User: What is the target, and where does the binder sit on it?

Advisor: The target is a DUF2487 domain-containing protein from Bacillaceae, possibly a single domain of it. The site combines helices and loops from its N-terminal stretch, a middle segment and its C-terminal region.

User: The binder is an 86-residue minibinder, and these are the sequences.

Target: MRFRTEDTDTYLQSRDYVDTAIVPLVKVSLTADIKSTIQATEFTTILSEEMERQFRGRVMLFPPFSYNDTESAEAKRERLQIWQTELGDAGFHYIVLLTSDANWKQDEQTLEPLQLVYVPSIALEYIEQKNRKKVMDDQMQQILPLITGLWQKKR

Starting binder: SLSEDARYLLRLVKKASDGALAEEVVEAFEKLMRNPDGIFEFNRQARKEEALSSEAFRELVKDLLPAYVLGDREEMRRLVEEYARQ

Here is the predicted structure of the unmutated complex.
């Protein structure tokens, strides 16, 4: 399920099953790090789309949560708490924050019950187009058990 | 067709609560999930037949999806068998 008009009717008919939100966390930096930040955003975006494709029927991919270099960790957590409340009220009982920004790992426990999934970015521009699918598939194999484990904890 | 596959799976799951073979349910689910919209068509058919009123049925379908994604056919069979005992 994607956050787009063509999925709206399907979502409204499937709310009993669509209980998991994927929210990409993307950093916007307009400094000297701009290239590496854009590479990380592209990687995270493609990975989030593949995650939705694998778990289509139970997950909804949301627009990214964007932040810059100046926003404090506390301010970001407070904004995420607003998202947590809104998504929970809509029936998203599992909320996955997908990121390539390692700084989120430092205070990961403060994000609970939001679930952080961190994957180091890969600069896809240096990988031949024919090999990019295999690279992304290998990354998906690493995170699939983290997502399925989230659902298994509530058995 | 996609709708035929979804209706077939729904009939098998209803039959599973009466002791139907778990392997047939697993095979039908796998066939349906080859289409990326298969689960949504199944939900549409299940809603038309009011099957979504059952919490056990909803939980079975939600649990089959991750087992299918992991390729764990043994877990899929176990889930169907557990559902059939309810």
């Amino acid at each position: 399920m994607r956050f787009r008009t063509e999925d709206t009717d399907t979502y409204l008919q499937s709310r009993d099953y669509v209980d998991t939100a994927i929210v990409p966390l993307v950093k916007v930096s307009l400094t000297a790090d701009i290239k590496s930040t854009i590479q990380a955003t592209e990687f995270t975006t493609i990975l989030s789309e593949e995650m939705e494709r694998q778990f289509r029927g139970r997950v909804m991919l949301f627009p990214p949560f964007s932040y810059n270099d100046t926003e404090s960790a506390e301010a970001k957590r407070e904004r995420l708490q607003i998202w947590q409340t809104e998504l929970g009220d809509a029936g998203f009982h599992y909320i996955v924050l997908l990121t390539s920004d390692a700084n989120w790992k430092q205070d990961e426990q403060t994000l609970e019950p939001l679930q952080l999934v961190y994957v180091p970015s890969i600069a896809l521009e240096y990988i031949e187009q024919k090999n990019r699918k295999k690279v992304m598939d290998d990354q998906m194999q690493q995170i699939l058990p983290l997502i399925t484990g989230l659902w298994q904890k509530k058995r | 067709s996609l709708s035929e596959d979804a209706r077939y799976l729904l009939r098998l799951v209803k039959k599973a609560s009466d002791g139907a073979l778990a392997e047939e349910v697993v095979e039908a689910f796998e066939k349906l999930m080859r289409n990326p919209d298969g689960i949504f068509e199944f939900n549409r058919q299940a809603r038309k037949e009011e099957a979504l009123s059952s919490e056990a049925f909803r939980e079975l379908v939600k649990d089959l999806l991750p087992a299918y994604v992991l390729g764990d056919r043994e877990e899929m069979r176990r889930l169907v068998e557990e559902y059939a005992r309810q």

How are mutations judged?

Advisor: Each trial is compared with the parent, the best design so far. All structures and outcomes are computed predictions of binding, with nothing measured.

User: What does Pro66→Gly do in the binder's fourth helix?

Advisor: It ranks far better and becomes the parent. Proline rests against the target's Thr148 and Trp151, which glycine only grazes. Binder Leu70 now reaches target Pro145, and binder Arg58 meets target Tyr17 as binder Leu52 leaves it. Proline is rigid and lacks a backbone amide hydrogen, so removing it may let the helix settle more comfortably.

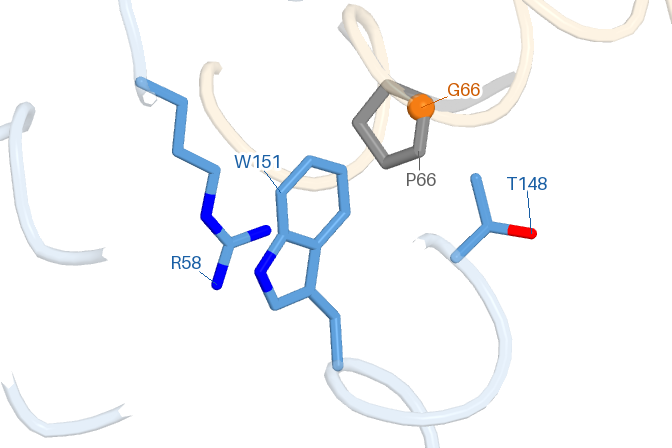
Pro66→Gly, with the old side chain in gray, the new in orange, and target Arg58, Thr148 and Trp151 in blue. Here and below, any dashes link polar atoms that lie close in one sampled model; some don't hold up in repeat predictions, and the text doesn't count them.

User: And next door, Leu65→Asn?

Advisor: That ranks far worse. Leucine lies against the target's Arg58, whereas asparagine only brushes Phe55, Arg56 and Arg58. A shorter, polar side chain probably cannot replace that nonpolar packing.

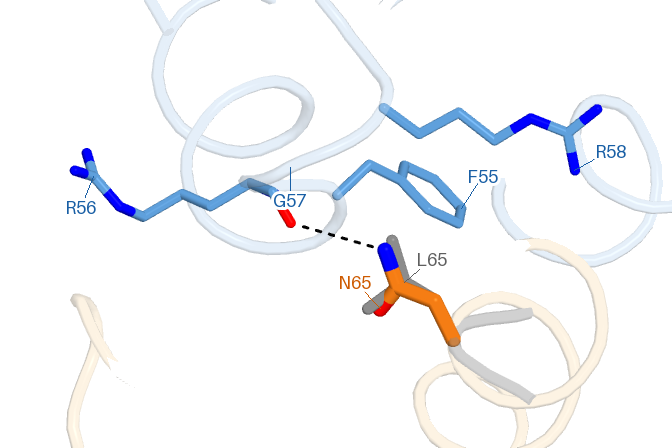
Leu65→Asn beside target Phe55, Arg56, Gly57 and Arg58.

User: How about Arg44→Gln in the third helix?

Advisor: The ranking holds level, so the parent stays. Arginine hardly reaches the target's Gln13, while glutamine nestles against it and forms a hydrogen bond. Binder Phe40 also gains target Ser14. The new bond may do little more than replace one to water.

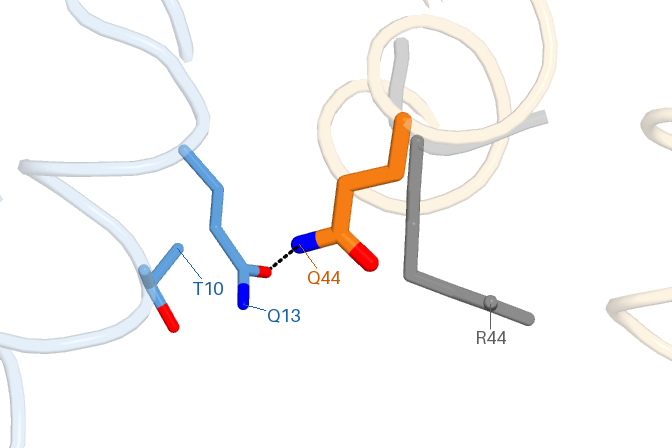
Arg44→Gln near target Thr10 and Gln13.

User: Does Arg78→Glu in the fifth helix matter?

Advisor: It ranks about the same. Neither side chain keeps in contact with the target, which likely explains why reversing the charge has so little effect.

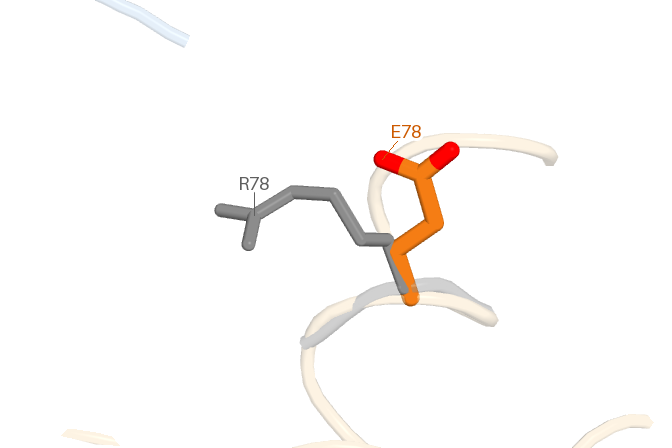
Arg78→Glu, with no target residue close enough to draw.

User: What comes of Leu70→Glu in the fourth helix?

Advisor: The design ranks far worse. Leucine covers the target's Leu144, Pro145 and Thr148. Glutamate keeps only Thr148, albeit with a hydrogen bond, and binder Val69 loses target Gln54. A charged group seems a poor substitute on this largely hydrophobic patch.

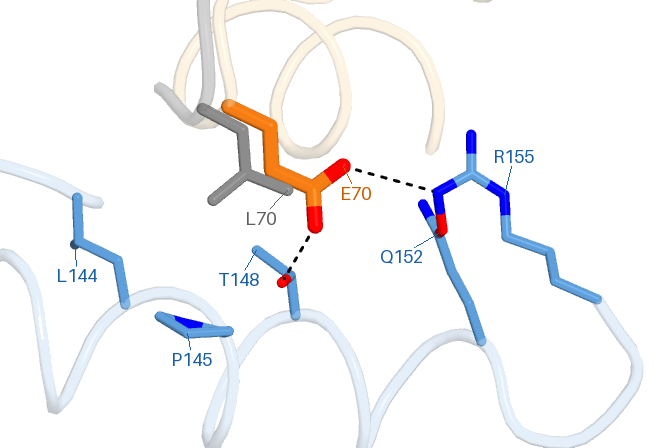
Leu70→Glu with target Leu144, Pro145 and Thr148.

User: What about Arg47→Tyr in the third helix?

Advisor: This one ranks worse. Arginine leans on the target's Gln13, hydrogen-bonds to its backbone and forms a salt bridge with Asp16. Tyrosine merely skims Asp16, so losing those interactions plausibly costs this parent something.

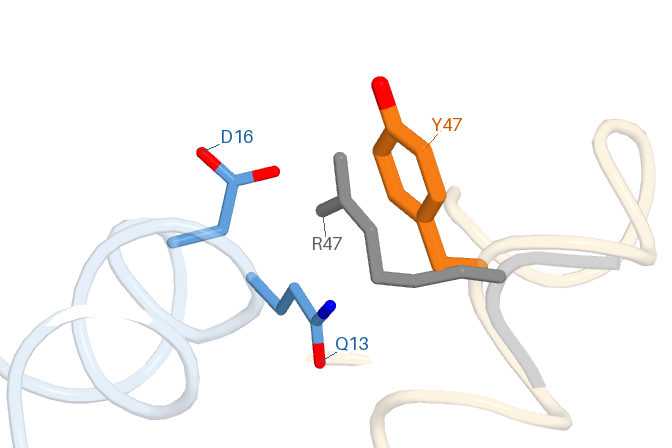
Arg47→Tyr near target Gln13 and Asp16.

User: And Lys62→Tyr in the fourth helix?

Advisor: It ranks worse than the parent. Both side chains lie against the target's Tyr17 and Arg58. Tyrosine adds a hydrogen bond to the Tyr17 backbone and removes a positive charge near that arginine, but gives up lysine's salt bridge with target Asp19. Binder Arg58 and Leu65 also lose contacts, though Phe40 gains target Ser14. The salt bridge and surrounding fit appear to outweigh the gains.

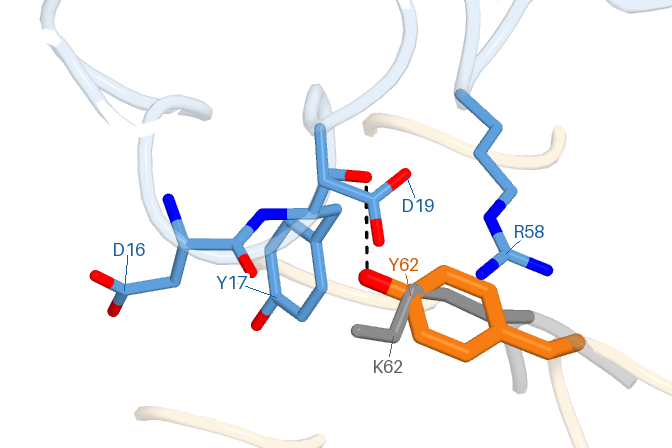
Lys62→Tyr among target Asp16, Tyr17, Asp19 and Arg58.

User: How does Asn43→Tyr fare in the third helix?

Advisor: It ranks better, and the new parent carries Pro66→Gly + Asn43→Tyr. Asparagine rests only on the target's Tyr17. Tyrosine spans Ser14, Tyr17 and Gly57, hydrogen-bonding to the Gly57 backbone. Binder Phe40 also picks up target Ser14, while Val69 lets go of target Gln54. The ring probably fills space that asparagine leaves open.

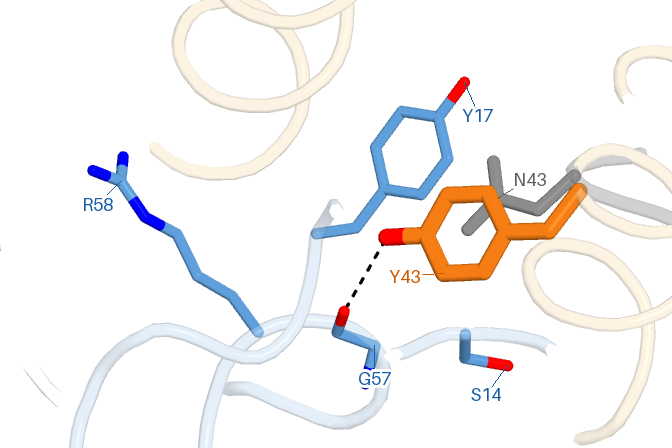
Asn43→Tyr with target Ser14, Tyr17, Gly57 and Arg58.

User: What does Asp63→Asn do in the fourth helix?

Advisor: The ranking is essentially unchanged. Both side chains only graze the target's Arg58, so the negative charge seems to contribute little. Binder Val69 regains target Gln54 with no evident benefit.

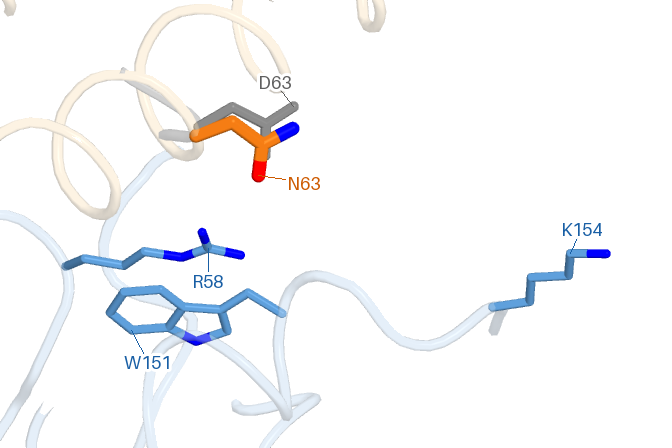
Asp63→Asn near target Arg58, Trp151 and Lys154.

User: Back in the third helix, what about Arg47→Glu?

Advisor: It ranks about level with the parent. Here arginine just rests on the target's Gln13, without its earlier salt bridge or hydrogen bond, and glutamate scarcely touches that residue. There may be less to lose than when tyrosine was substituted, though both parent and replacement differ.

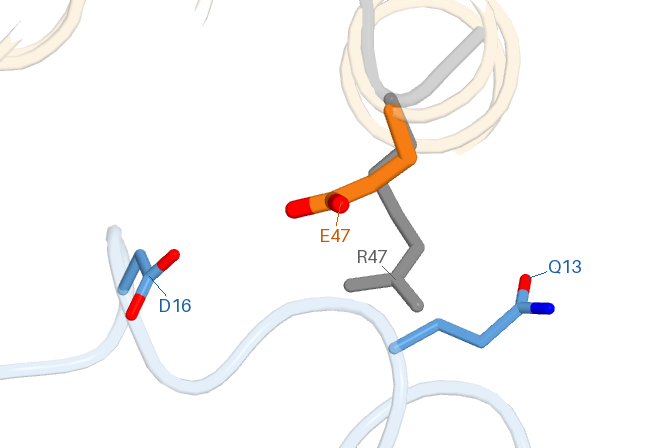
Arg47→Glu near target Gln13 and Asp16.

User: And Glu75→Asp in the fifth helix?

Advisor: The design ranks much as before. The charge is preserved, and neither side chain has lasting contact with the target. Binder Val69 again picks up target Gln54.

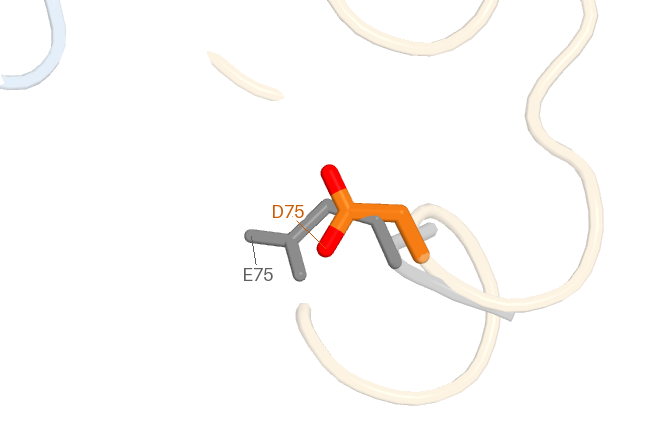
Glu75→Asp, with no target residue within drawing range.

User: What happens with the binder's Arg58→Val, in the fourth helix?

Advisor: It makes no clear difference to the ranking. Valine sits against the target's Asp16 and Tyr17 just as arginine does, suggesting that this contact needs neither length nor charge.

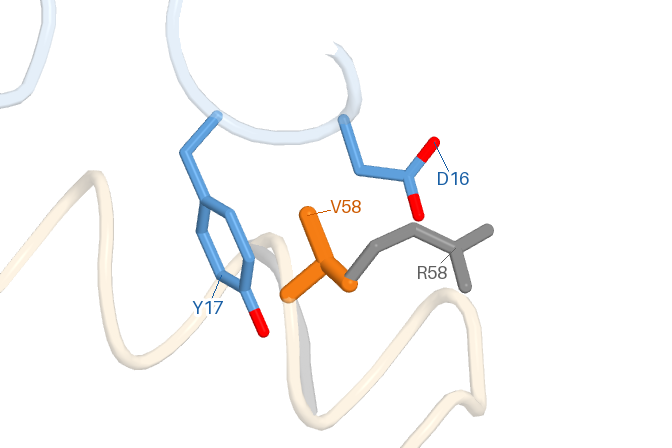
Binder Arg58→Val beside target Asp16 and Tyr17.

User: How does Tyr43→His compare?

Advisor: The two rank about equally, so tyrosine stays. Histidine still spans the target's Ser14, Tyr17 and Gly57, but hydrogen-bonds to Ser14 instead of the Gly57 backbone. Binder Phe40 loses target Ser14 and Arg47 loses target Gln13, while Val69 gains target Gln54. Either ring appears to suit this spot.

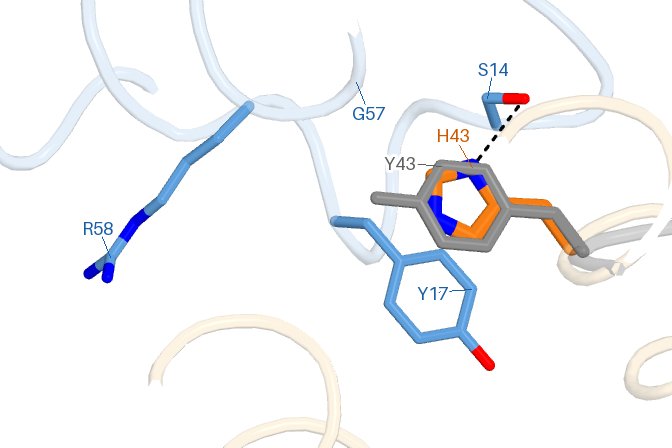
Tyr43→His with target Ser14, Tyr17, Gly57 and Arg58.

User: What about Phe40→Tyr, a turn earlier?

Advisor: Its rank is comparable to the parent's. Phenylalanine contacts the target's Met1, Thr10, Ser14, Arg56 and Gly57. Tyrosine keeps all but Ser14 and hydrogen-bonds to the backbones of Met1 and Gly57. Binder Met33 gains target Arg56, while Leu65 loses target Arg58. These changes may offset each other, with the ring doing the main work.

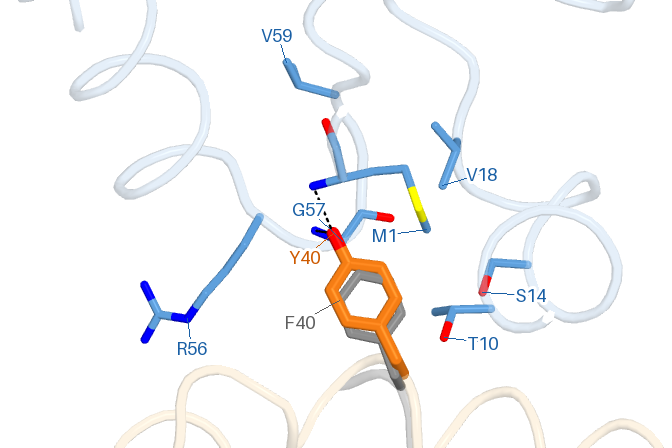
Phe40→Tyr among target Met1, Thr10, Ser14, Arg56 and Gly57.

User: And Ser17→Thr in the binder's first helix?

Advisor: The ranking hardly moves. Neither residue engages the target, so the added methyl group has no partner there.

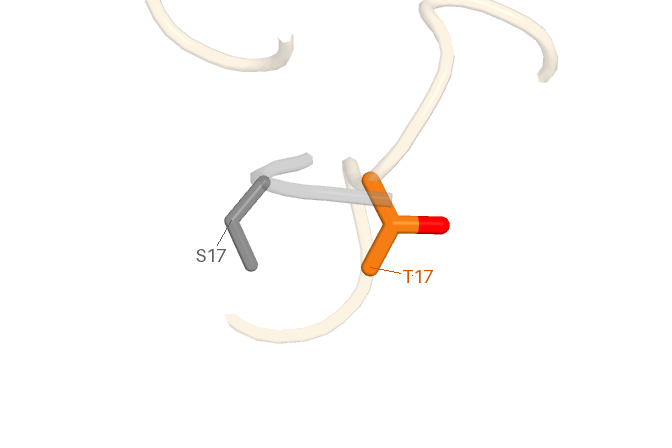
Ser17→Thr, with no target residue near enough to show.

User: What does Leu65→Glu do in the fourth helix?

Advisor: It ranks far worse. Glutamate keeps leucine's contacts with the target's Gly57 and Arg58, and adds hydrogen bonds to Tyr17 and the Gly57 backbone. However, binder Ile39 shifts from target Gly57 to Tyr17, and Tyr43 from Gly57 to Asp16. As with asparagine, a polar group seems ill suited to this position, and here it apparently unsettles its neighbors too.

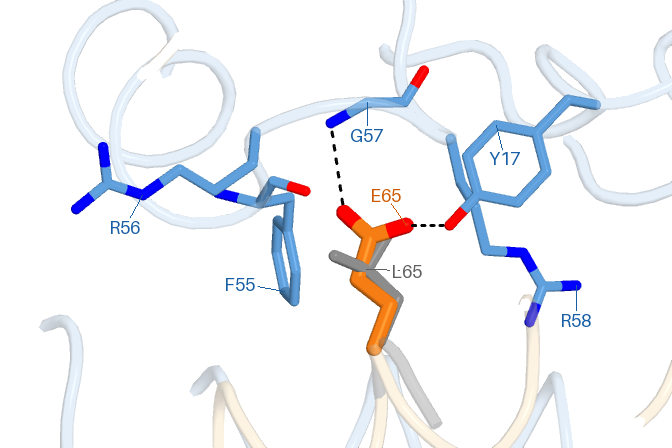
Leu65→Glu with target Tyr17, Phe55, Gly57 and Arg58.

User: And Tyr43→Arg?

Advisor: The result ranks far worse than the parent. Arginine retains the target's Tyr17 and Gly57, including the backbone hydrogen bond, but misses Ser14. Binder Phe40 also loses target Ser14, and Ile39 and Leu65 lose target Gly57, though Val69 gains target Gln54. Since histidine does well without that bond, a ring reaching Ser14 probably matters more. Positive charge near target Arg58 may also hurt.

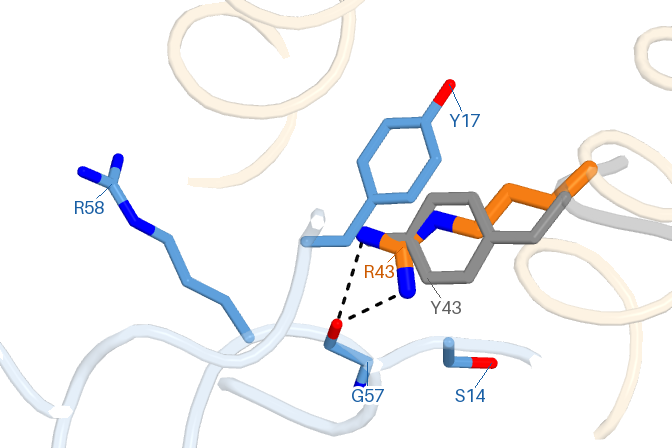
Tyr43→Arg with target Ser14, Tyr17, Gly57 and Arg58.

User: Which design is best overall?

Advisor: The one carrying Pro66→Gly + Asn43→Tyr. It ranks far better than the start, and its interface is predicted with confidence.

Final binder: SLSEDARYLLRLVKKASDGALAEEVVEAFEKLMRNPDGIFEFYRQARKEEALSSEAFRELVKDLLGAYVLGDREEMRRLVEEYARQ

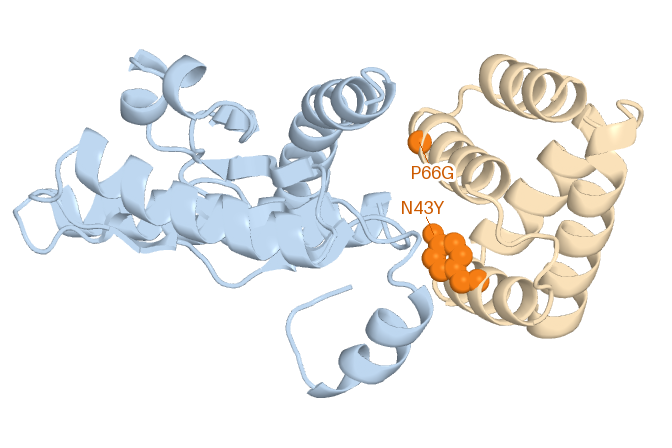
The final complex, with the target pale blue, the binder pale orange, and side chains that differ from the start as orange spheres.

User: So what does this target want from a binder?

Advisor: The predictions favor an interface carried by the third and fourth helices. In the third, binder positions 40 and 43 suit rings: phenylalanine or tyrosine near target Met1, Thr10 and Arg56, and tyrosine or histidine across target Ser14, Tyr17 and Gly57.

In the fourth, they favor Lys62 paired with target Asp19, Leu65 against target Gly57 and Arg58, Leu70 over target Leu144, Pro145 and Thr148, and glycine over proline at 66. Binder Ile39, Val61 and Val69 add nonpolar contacts, but are untested.

The predictions argue against asparagine or glutamate at binder position 65, glutamate at 70, arginine at 43, and tyrosine at 47 or 62. Extra hydrogen bonds do not appear to make up for lost packing or a lost salt bridge.